A helical minibinder against a Pseudomonas LysR family regulator

A proline at the start of a helix marked this site on the target, a LysR family transcriptional regulator from an unclassified Pseudomonas. Beside it lay a small hydrophobic patch and a threonine-bearing loop, with arginines around the rim. All the structures and outcomes here came from computation, and none from experiment.

Target, possibly a single domain: MSQGPAATTLPPRSFGALKISSRQITLLNALGEFGNLRRAATAMHTTQPAASLLLQQLEERLGVRLFERLPRGMQPTLYGEVMIRYAQGALHEFEQAQAQIAELERGAMGRAPSAA

Starting binder, 93 residues: NLFEDYYKEMQESYKKHYAKYNKIMKSGDKSEETKKKLEKLRDEMDDEHTKILKKYFKLIAEGGLDEDDFEDFIDKAEKGAAILDKMIEEALD

The two are predicted to dock like this:
């Protein structure tokens, strides 16, 4: 079993200073869904060159490659698989929070007052 | 300023490629020849837009300007190009 001391002795990564934009989260999610940069760009309402640059910027900030460019498209690396899962989870949890807020609003509006 | 120069260069590129798209689509057929012309146009657009983006990211960085501000500006400048790219992809389907 890996020990906690080994994890705590690793050099700090720049992840603590890393900002991941909503556009980058959307890009990661679209790449995970389509495996194709042009289709991901279309889903984001942008062009493939702009999407490619956005991915390149994220990879540079993380210091790792997230995808391998293949003749048939893009395949995630192990790092890419982690980041796709993160992006999918982040979007899912945000959607769940919005749904819960909507339920609370409907509950507050539908609450029967006590007749005095 | 550099953002406006980028915007202008992208609009000129969009106008040029949109005109080419219209000429190709005037035939109205879905022949293999028409699809080859559209694929070539798409590749030319991608190549030109990549060069423009790389050029202006370099200029922004060298000028000490904020690259994140430039990224937010890209959507505004690429609106026409993104629509045209989608039109080409739909025509290739």
């Amino acid at each position: 079993m890996s020990q906690g001391p080994a994890a705590t002795t690793l050099p700090p990564r720049s992840f603590g200073a890393l900002k991941i934009s909503s556009r980058q989260i959307t890009l990661l999610n679209a790449l995970g869904e389509f495996g194709n940069l042009r289709r991901a760009a279309t889903a984001m309402h942008t062009t493939q060159p702009a999407a490619s640059l956005l991915l390149q910027q994220l990879e540079e900030r993380l210091g790792v490659r997230l995808f391998e460019r293949l003749p048939r498209g893009m395949q995630p690396t192990l790092y890419g698989e982690v980041m796709i899962r993160y992006a999918q989870g982040a979007l899912h949890e945000f959607e769940q929070a919005q749904a819960q807020i909507a339920e609370l609003e409907r509950g507050a509006m539908g609450r029967a007052p006590s007749a005095a | 300023n550099l953002f406006e120069d980028y915007y202008k260069e992208m609009q000129e590129s969009y106008k040029k490629h949109y005109a080419k798209y219209n000429k190709i689509m005037k035939s109205g057929d879905k022949s293999e020849e028409t699809k080859k012309k559209l694929e070539k146009l798409r590749d030319e657009m991608d190549d030109e837009h990549t060069k423009i983006l790389k050029k202006y990211f370099k200029l922004i960085a060298e000028g000490g300007l904020d690259e994140d501000d430039f990224e937010d500006f890209i959507d505004k400048a690429e609106k026409g190009a993104a629509i045209l790219d989608k039109m080409i992809e739909e025509a290739l389907d």

The binder's second helix laid H49 and L53 against that proline, target P49, while its third helix ran past target T46 and T47. Each candidate was made from the best design so far, the template, and compared with it.

The first candidate changed E to I at position 78 and A to P at 82. Binder E78 had hydrogen-bonded to target T47, and A82 had rested on T46. The predicted effect on affinity was severely detrimental. No reliable complex emerged. Isoleucine cannot make that bond and proline disrupts helices, so either could have been responsible.

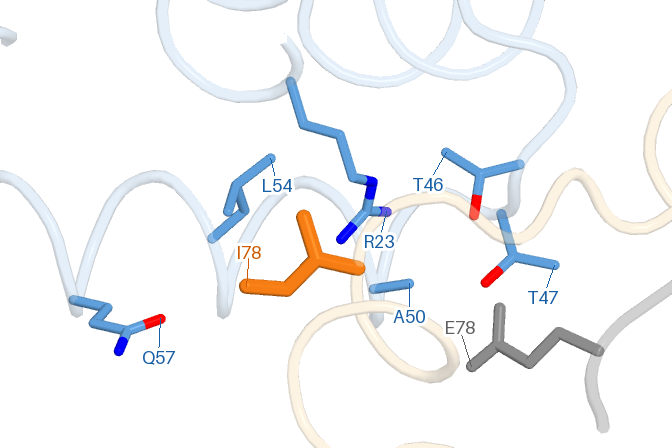
Binder E78I overlaid on the template's pose near target T46, T47 and A50, with the old side chain gray, the new one orange and target residues blue. In every panel, a dashed line is a polar contact in that particular model; the discussion ignores those that don't recur across predictions.

Next came R to W at position 42 and D to Q at 75. Binder R42 had lain against target R38 despite their like charges, and D75 had formed a salt bridge with target R23. The modelled grip loosened greatly. The binder could not be placed with confidence, leaving the two mutations' contributions unresolved.

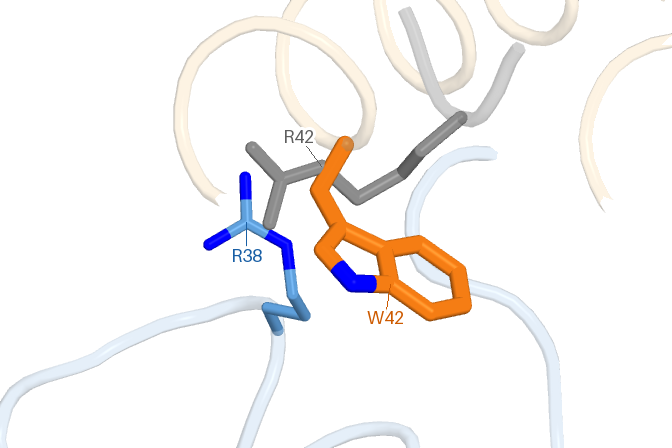
Binder R42W beside target R38.

The third candidate combined R to L at 42, T to E at 50, I to M at 74 and E to M at 78. Besides the contacts of R42 and E78, this involved T50 and I74, which had grazed target P49 and A50 respectively. The bottom line was far poorer predicted binding. Its placement was uncertain, though lost hydrogen bonding at 78 was one possible cause.

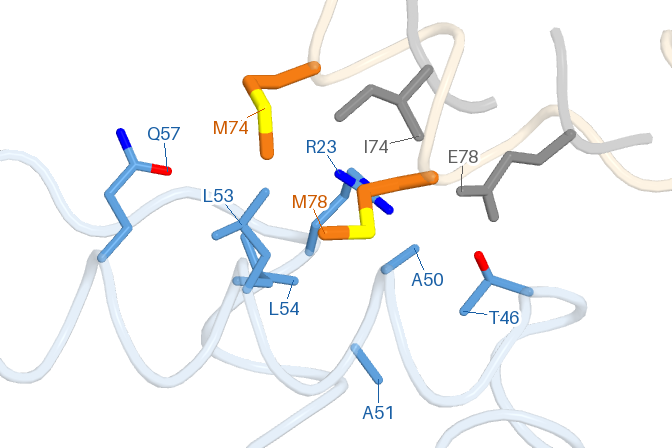
Binder E78M and I74M overlaid on the template's pose near target R23, T46 and A50.

Another changed R to E at 42, E to L at 71, D to S at 85 and E to K at 89. Binder R42, D85 and E89 had surrounded target R38, with D85 forming a salt bridge, while E71 had brushed target R23, L54 and Q57. The computed effect on affinity was strongly detrimental, and no dependable pose remained. An acid at 42 might seem to suit R38, but the same candidate removed that arginine's acidic neighbors at 85 and 89.

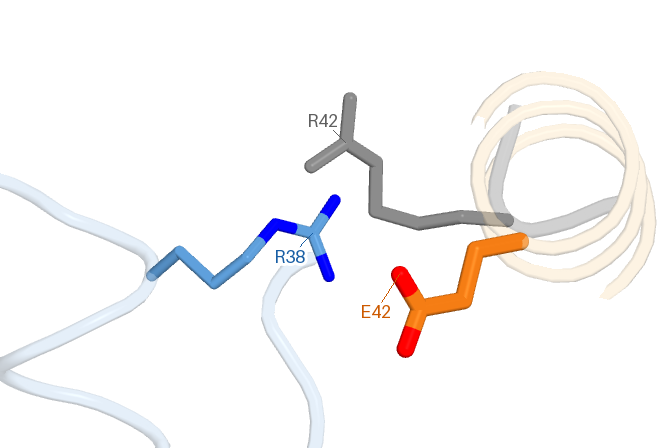
Binder R42E overlaid on the template's pose beside target R38.

R to L at 42 was then paired with D to Y at 75, replacing residues that had met target R38 and R23. The predicted grip loosened. With no trustworthy pose, lost charge pairing at R23 could not be separated from disturbance around R38.

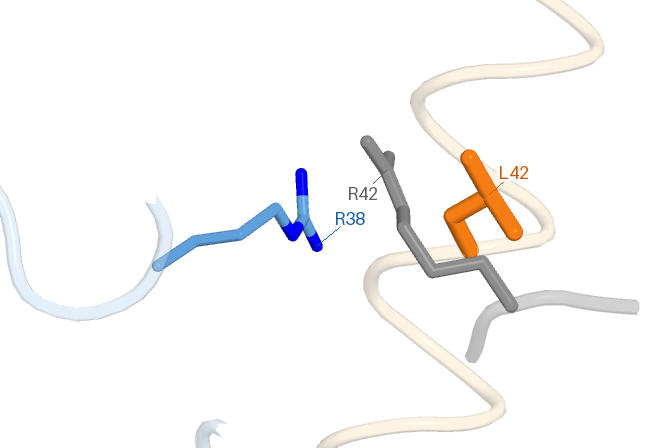
Binder R42L next to target R38.

The sixth candidate carried L to A at 53, D to Q at 75, E to T at 78 and E to D at 89. Binder L53 had covered target P49, A50 and L53, and the others had met R23, T47 and R38 respectively. Predicted binding came out poorer, with no settled pose. The small alanine may have left the hydrophobic patch uncovered, although any of these mutations could have contributed.

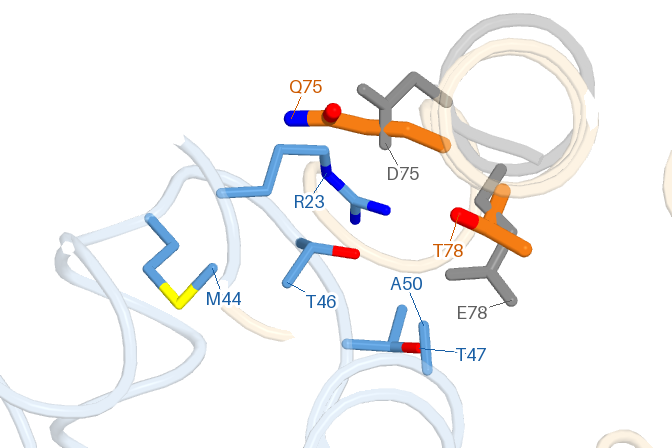
Binder E78T and D75Q overlaid on the template's pose near target R23, T46 and T47.

R to Y at 42 came with F to I at 57. The arginine had leaned on target R38 and the phenylalanine on target L53. The expected effect on affinity was heavily detrimental. No convincing complex was available to explain why.

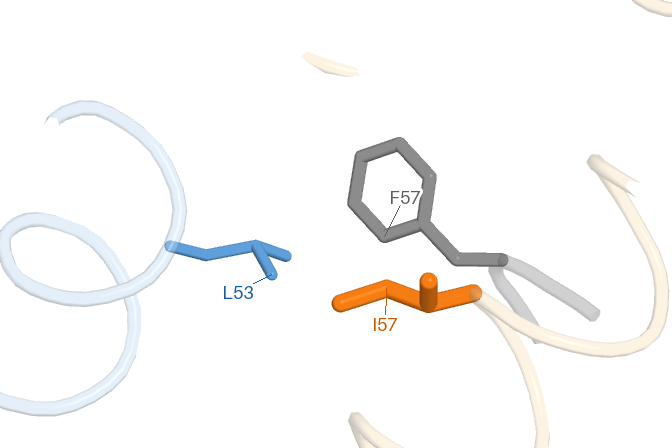
Binder F57I overlaid on the template's pose beside target L53.

F to R at position 57 was tried alone, replacing the ring that had rested on target L53. The modelled grip tightened, and this became the template. Binder R57 still lay against target L53, also touched Q57, and formed a salt bridge with E60. Arginine probably suited this edge of the patch because its hydrocarbon stem could cover the leucine while its charged tip reached the acid.

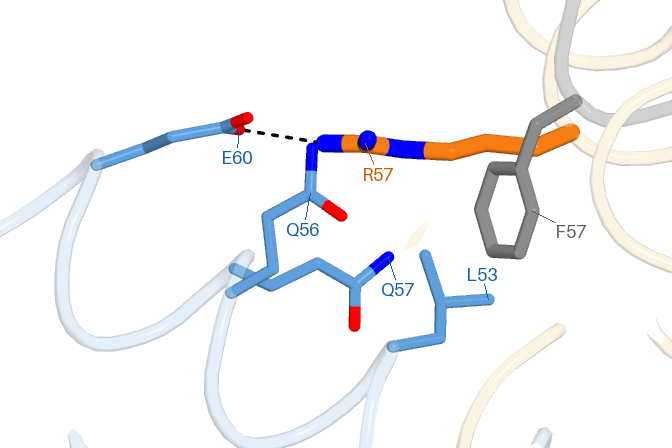
Binder F57R among target L53, Q56, Q57 and E60.

The ninth candidate changed L to Y at 53, D to E at 72, D to K at 85 and E to W at 89. Binder L53 had sat on the hydrophobic patch, D85 and E89 had met target R38, and D72 had no steady contact. The bottom line was much poorer predicted binding, without a credible pose. Crowding by the tyrosine and repulsion between the lysine and R38 were both plausible.

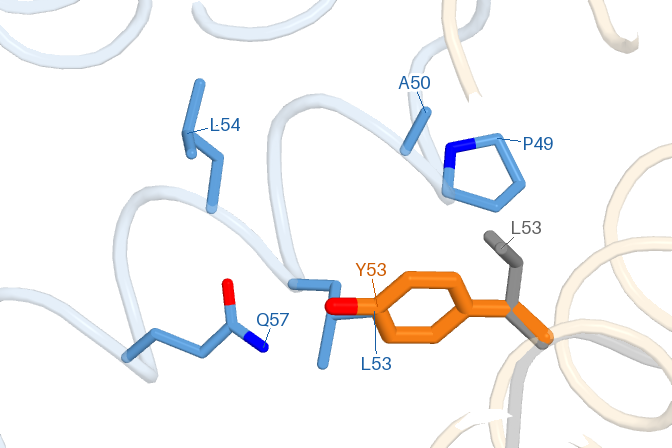
Binder L53Y overlaid on the template's pose near target P49, A50 and L53.

Then came D to K at 5, D to S at 46, R to K at 57 and A to I at 82. Binder D5 had no lasting contact, D46 had paired with target R38 and touched P49, R57 had spanned L53, Q57 and E60, and A82 had met H45 and T46. The predicted effect on affinity was sharply detrimental. The pose was unreliable, and the loss of D46's salt bridge was only one suspect.

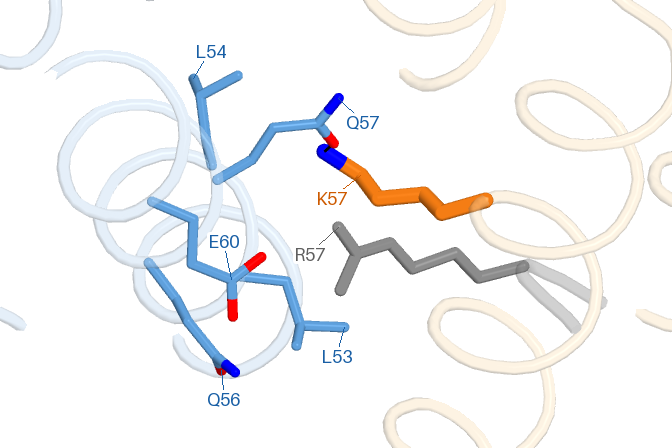
Binder R57K near target L53, Q57 and E60.

I to V at 74 accompanied E to T at 89. In this template, binder I74 lay against target R23 and E89 against R38. The computed grip neither tightened nor loosened appreciably. V74 only skimmed target A50 and T89 made no steady contact, while binder R57 and E71 slipped off target L53 and L54 respectively. These contacts were apparently dispensable here.

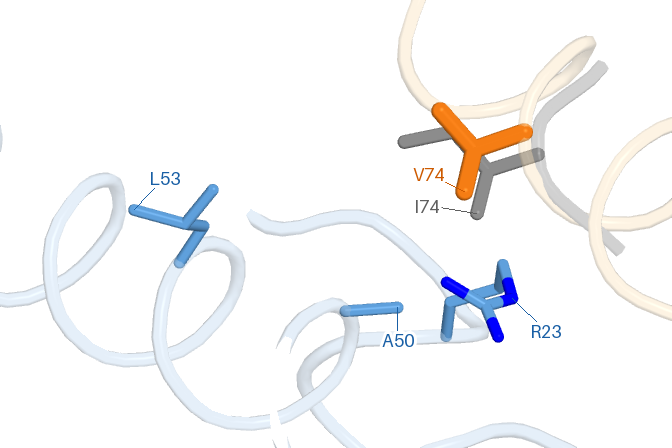
Binder I74V near target R23, A50 and L53.

The twelfth candidate changed E to N at 78 and A to S at 82. Binder E78 had bonded to target T47 and touched A50, and A82 had rested on H45 and T46. Predicted binding was essentially unaffected, so the template stayed. N78 hydrogen-bonded to target T46 and lay against T47, while S82 kept the alanine's contacts and bonded to the T46 backbone. Elsewhere, binder E71 gained a salt bridge with target R23 and D46 left P49. One set of polar contacts seemed to substitute for another.

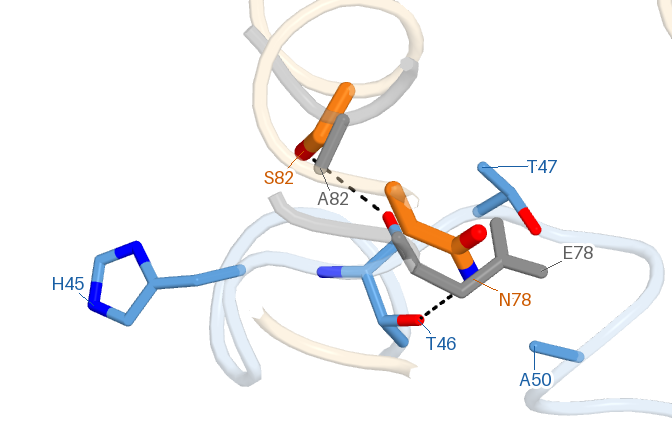
Binder A82S and E78N by target H45, T46, T47 and A50.

R to K at position 42, made alone, kept the positive charge that had lain against target R38. The expected effect on affinity was detrimental. K42 made no steady contact, and binder D46, D85 and E89 all lost their hold on R38. Arginine's flat guanidinium group can stack on another arginine, and it may have held R38 among those acids as lysine could not.

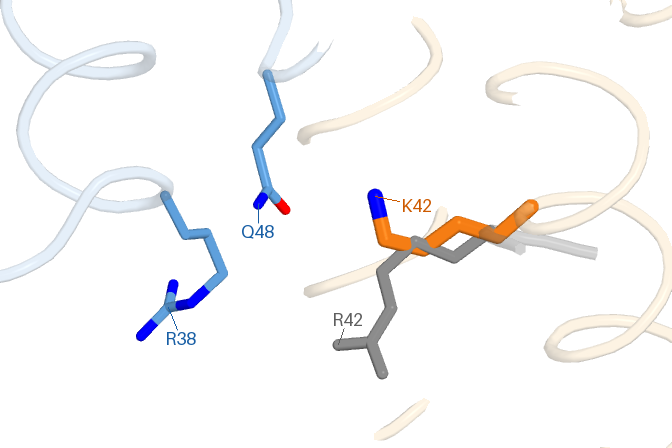
Binder R42K near target R38 and Q48.

E to D at 67 was combined with E to N at 71. Binder E67 had barely reached target Q57, whereas E71 had touched L54 and Q57 and made a backbone hydrogen bond with R23. The predicted grip tightened, and both mutations entered the template. D67 and N71 each hydrogen-bonded to target Q57, and binder F70 settled onto target L53. The shorter side chains probably fitted the glutamine better, offsetting D67's closeness to the like-charged target E60, though neither was tested alone.

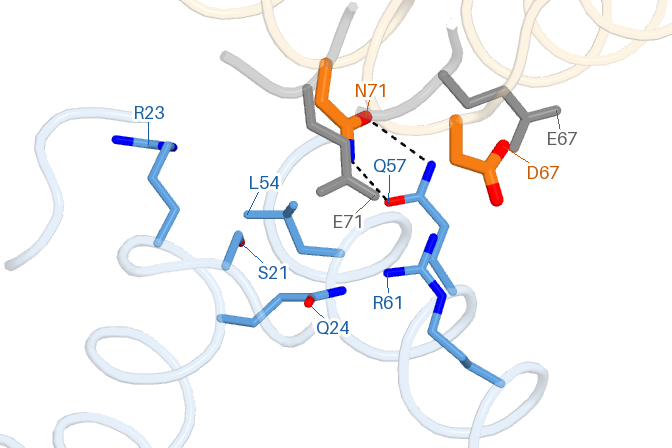
Binder E71N and E67D near target R23, L54, Q57 and R61.

The fifteenth candidate changed K to N at 15, F to V at 73, D to E at 75 and A to V at 82. Binder K15 and F73 had no steady target contacts, D75 had paired with target R23, and A82 had touched T46. The bottom line was improved predicted binding, and all four were carried forward. N15 and V73 still made no steady contact and E75 only grazed R23, but V82 lay against target H45 and T46. Binder E78 gained hydrogen bonds to T46 and the T47 backbone while leaving A50, and E89 lost a salt bridge with R38. A closer fit to the loop may have explained the gain, but no single mutation could be credited.

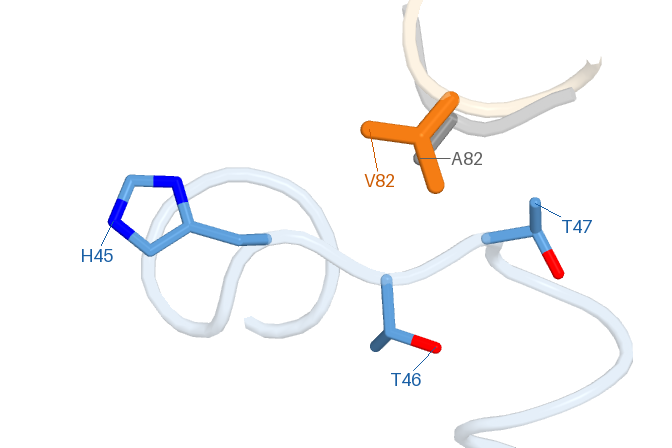
Binder A82V against target H45, T46 and T47.

R to L at 42 was also tried with E to L at 78. Binder R42 had lain on target R38, and E78 had been hydrogen-bonded to T46 and T47. The modelled effect on affinity was detrimental. L42 still met R38 and binder L53 regained target A50, but L78 barely reached the loop. Lost hydrogen bonds were a likely cost, though the mutation at 42 may have shared the blame.

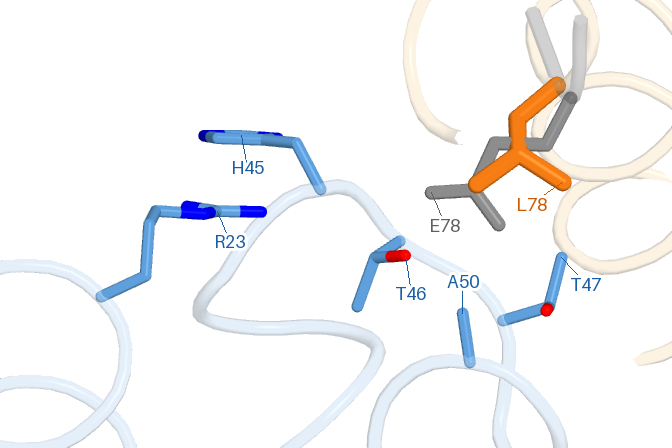
Binder E78L near target T46, T47 and A50.

The best design overall was the fifteenth candidate, carrying K15N, F57R, E67D, E71N, F73V, D75E and A82V. Its interface was confidently modelled, and it was predicted to bind far better than the start.

Final binder: NLFEDYYKEMQESYNKHYAKYNKIMKSGDKSEETKKKLEKLRDEMDDEHTKILKKYRKLIAEGGLDDDDFNDVIEKAEKGAVILDKMIEEALD

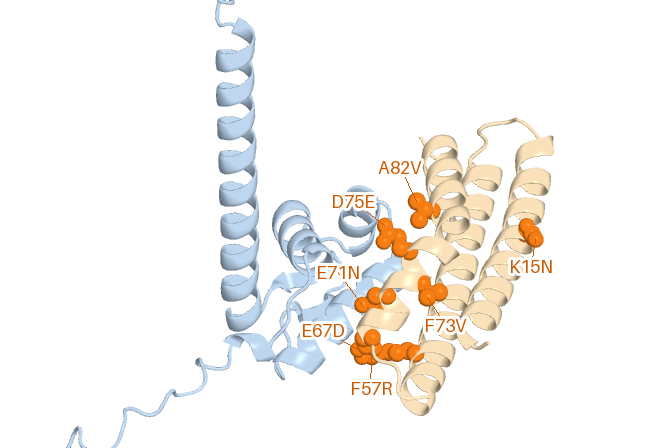
The whole final complex, with the target pale blue, the binder pale orange and side chains that differ from the start as orange spheres.

For this target, the predictions favored covering P49 and L53 with binder H49, L53 and F70, and meeting the rim with polar side chains. That meant arginine at binder position 57 to reach target E60, short hydrogen-bonding residues at 67 and 71 for Q57, and arginine at 42 with aspartate at 46 for R38. The target's loop was best served by a hydrogen-bonding residue at 78 and a modest side chain such as valine at 82. Binder positions 74 and 89 tolerated smaller residues, and a salt bridge to target R23 was not essential. The predictions argued against replacing R42, even with lysine. On weaker evidence from combined mutations, they also disfavored hydrophobic residues at 78, proline at 82, resizing binder L53 and removing the acids at 46 or 85.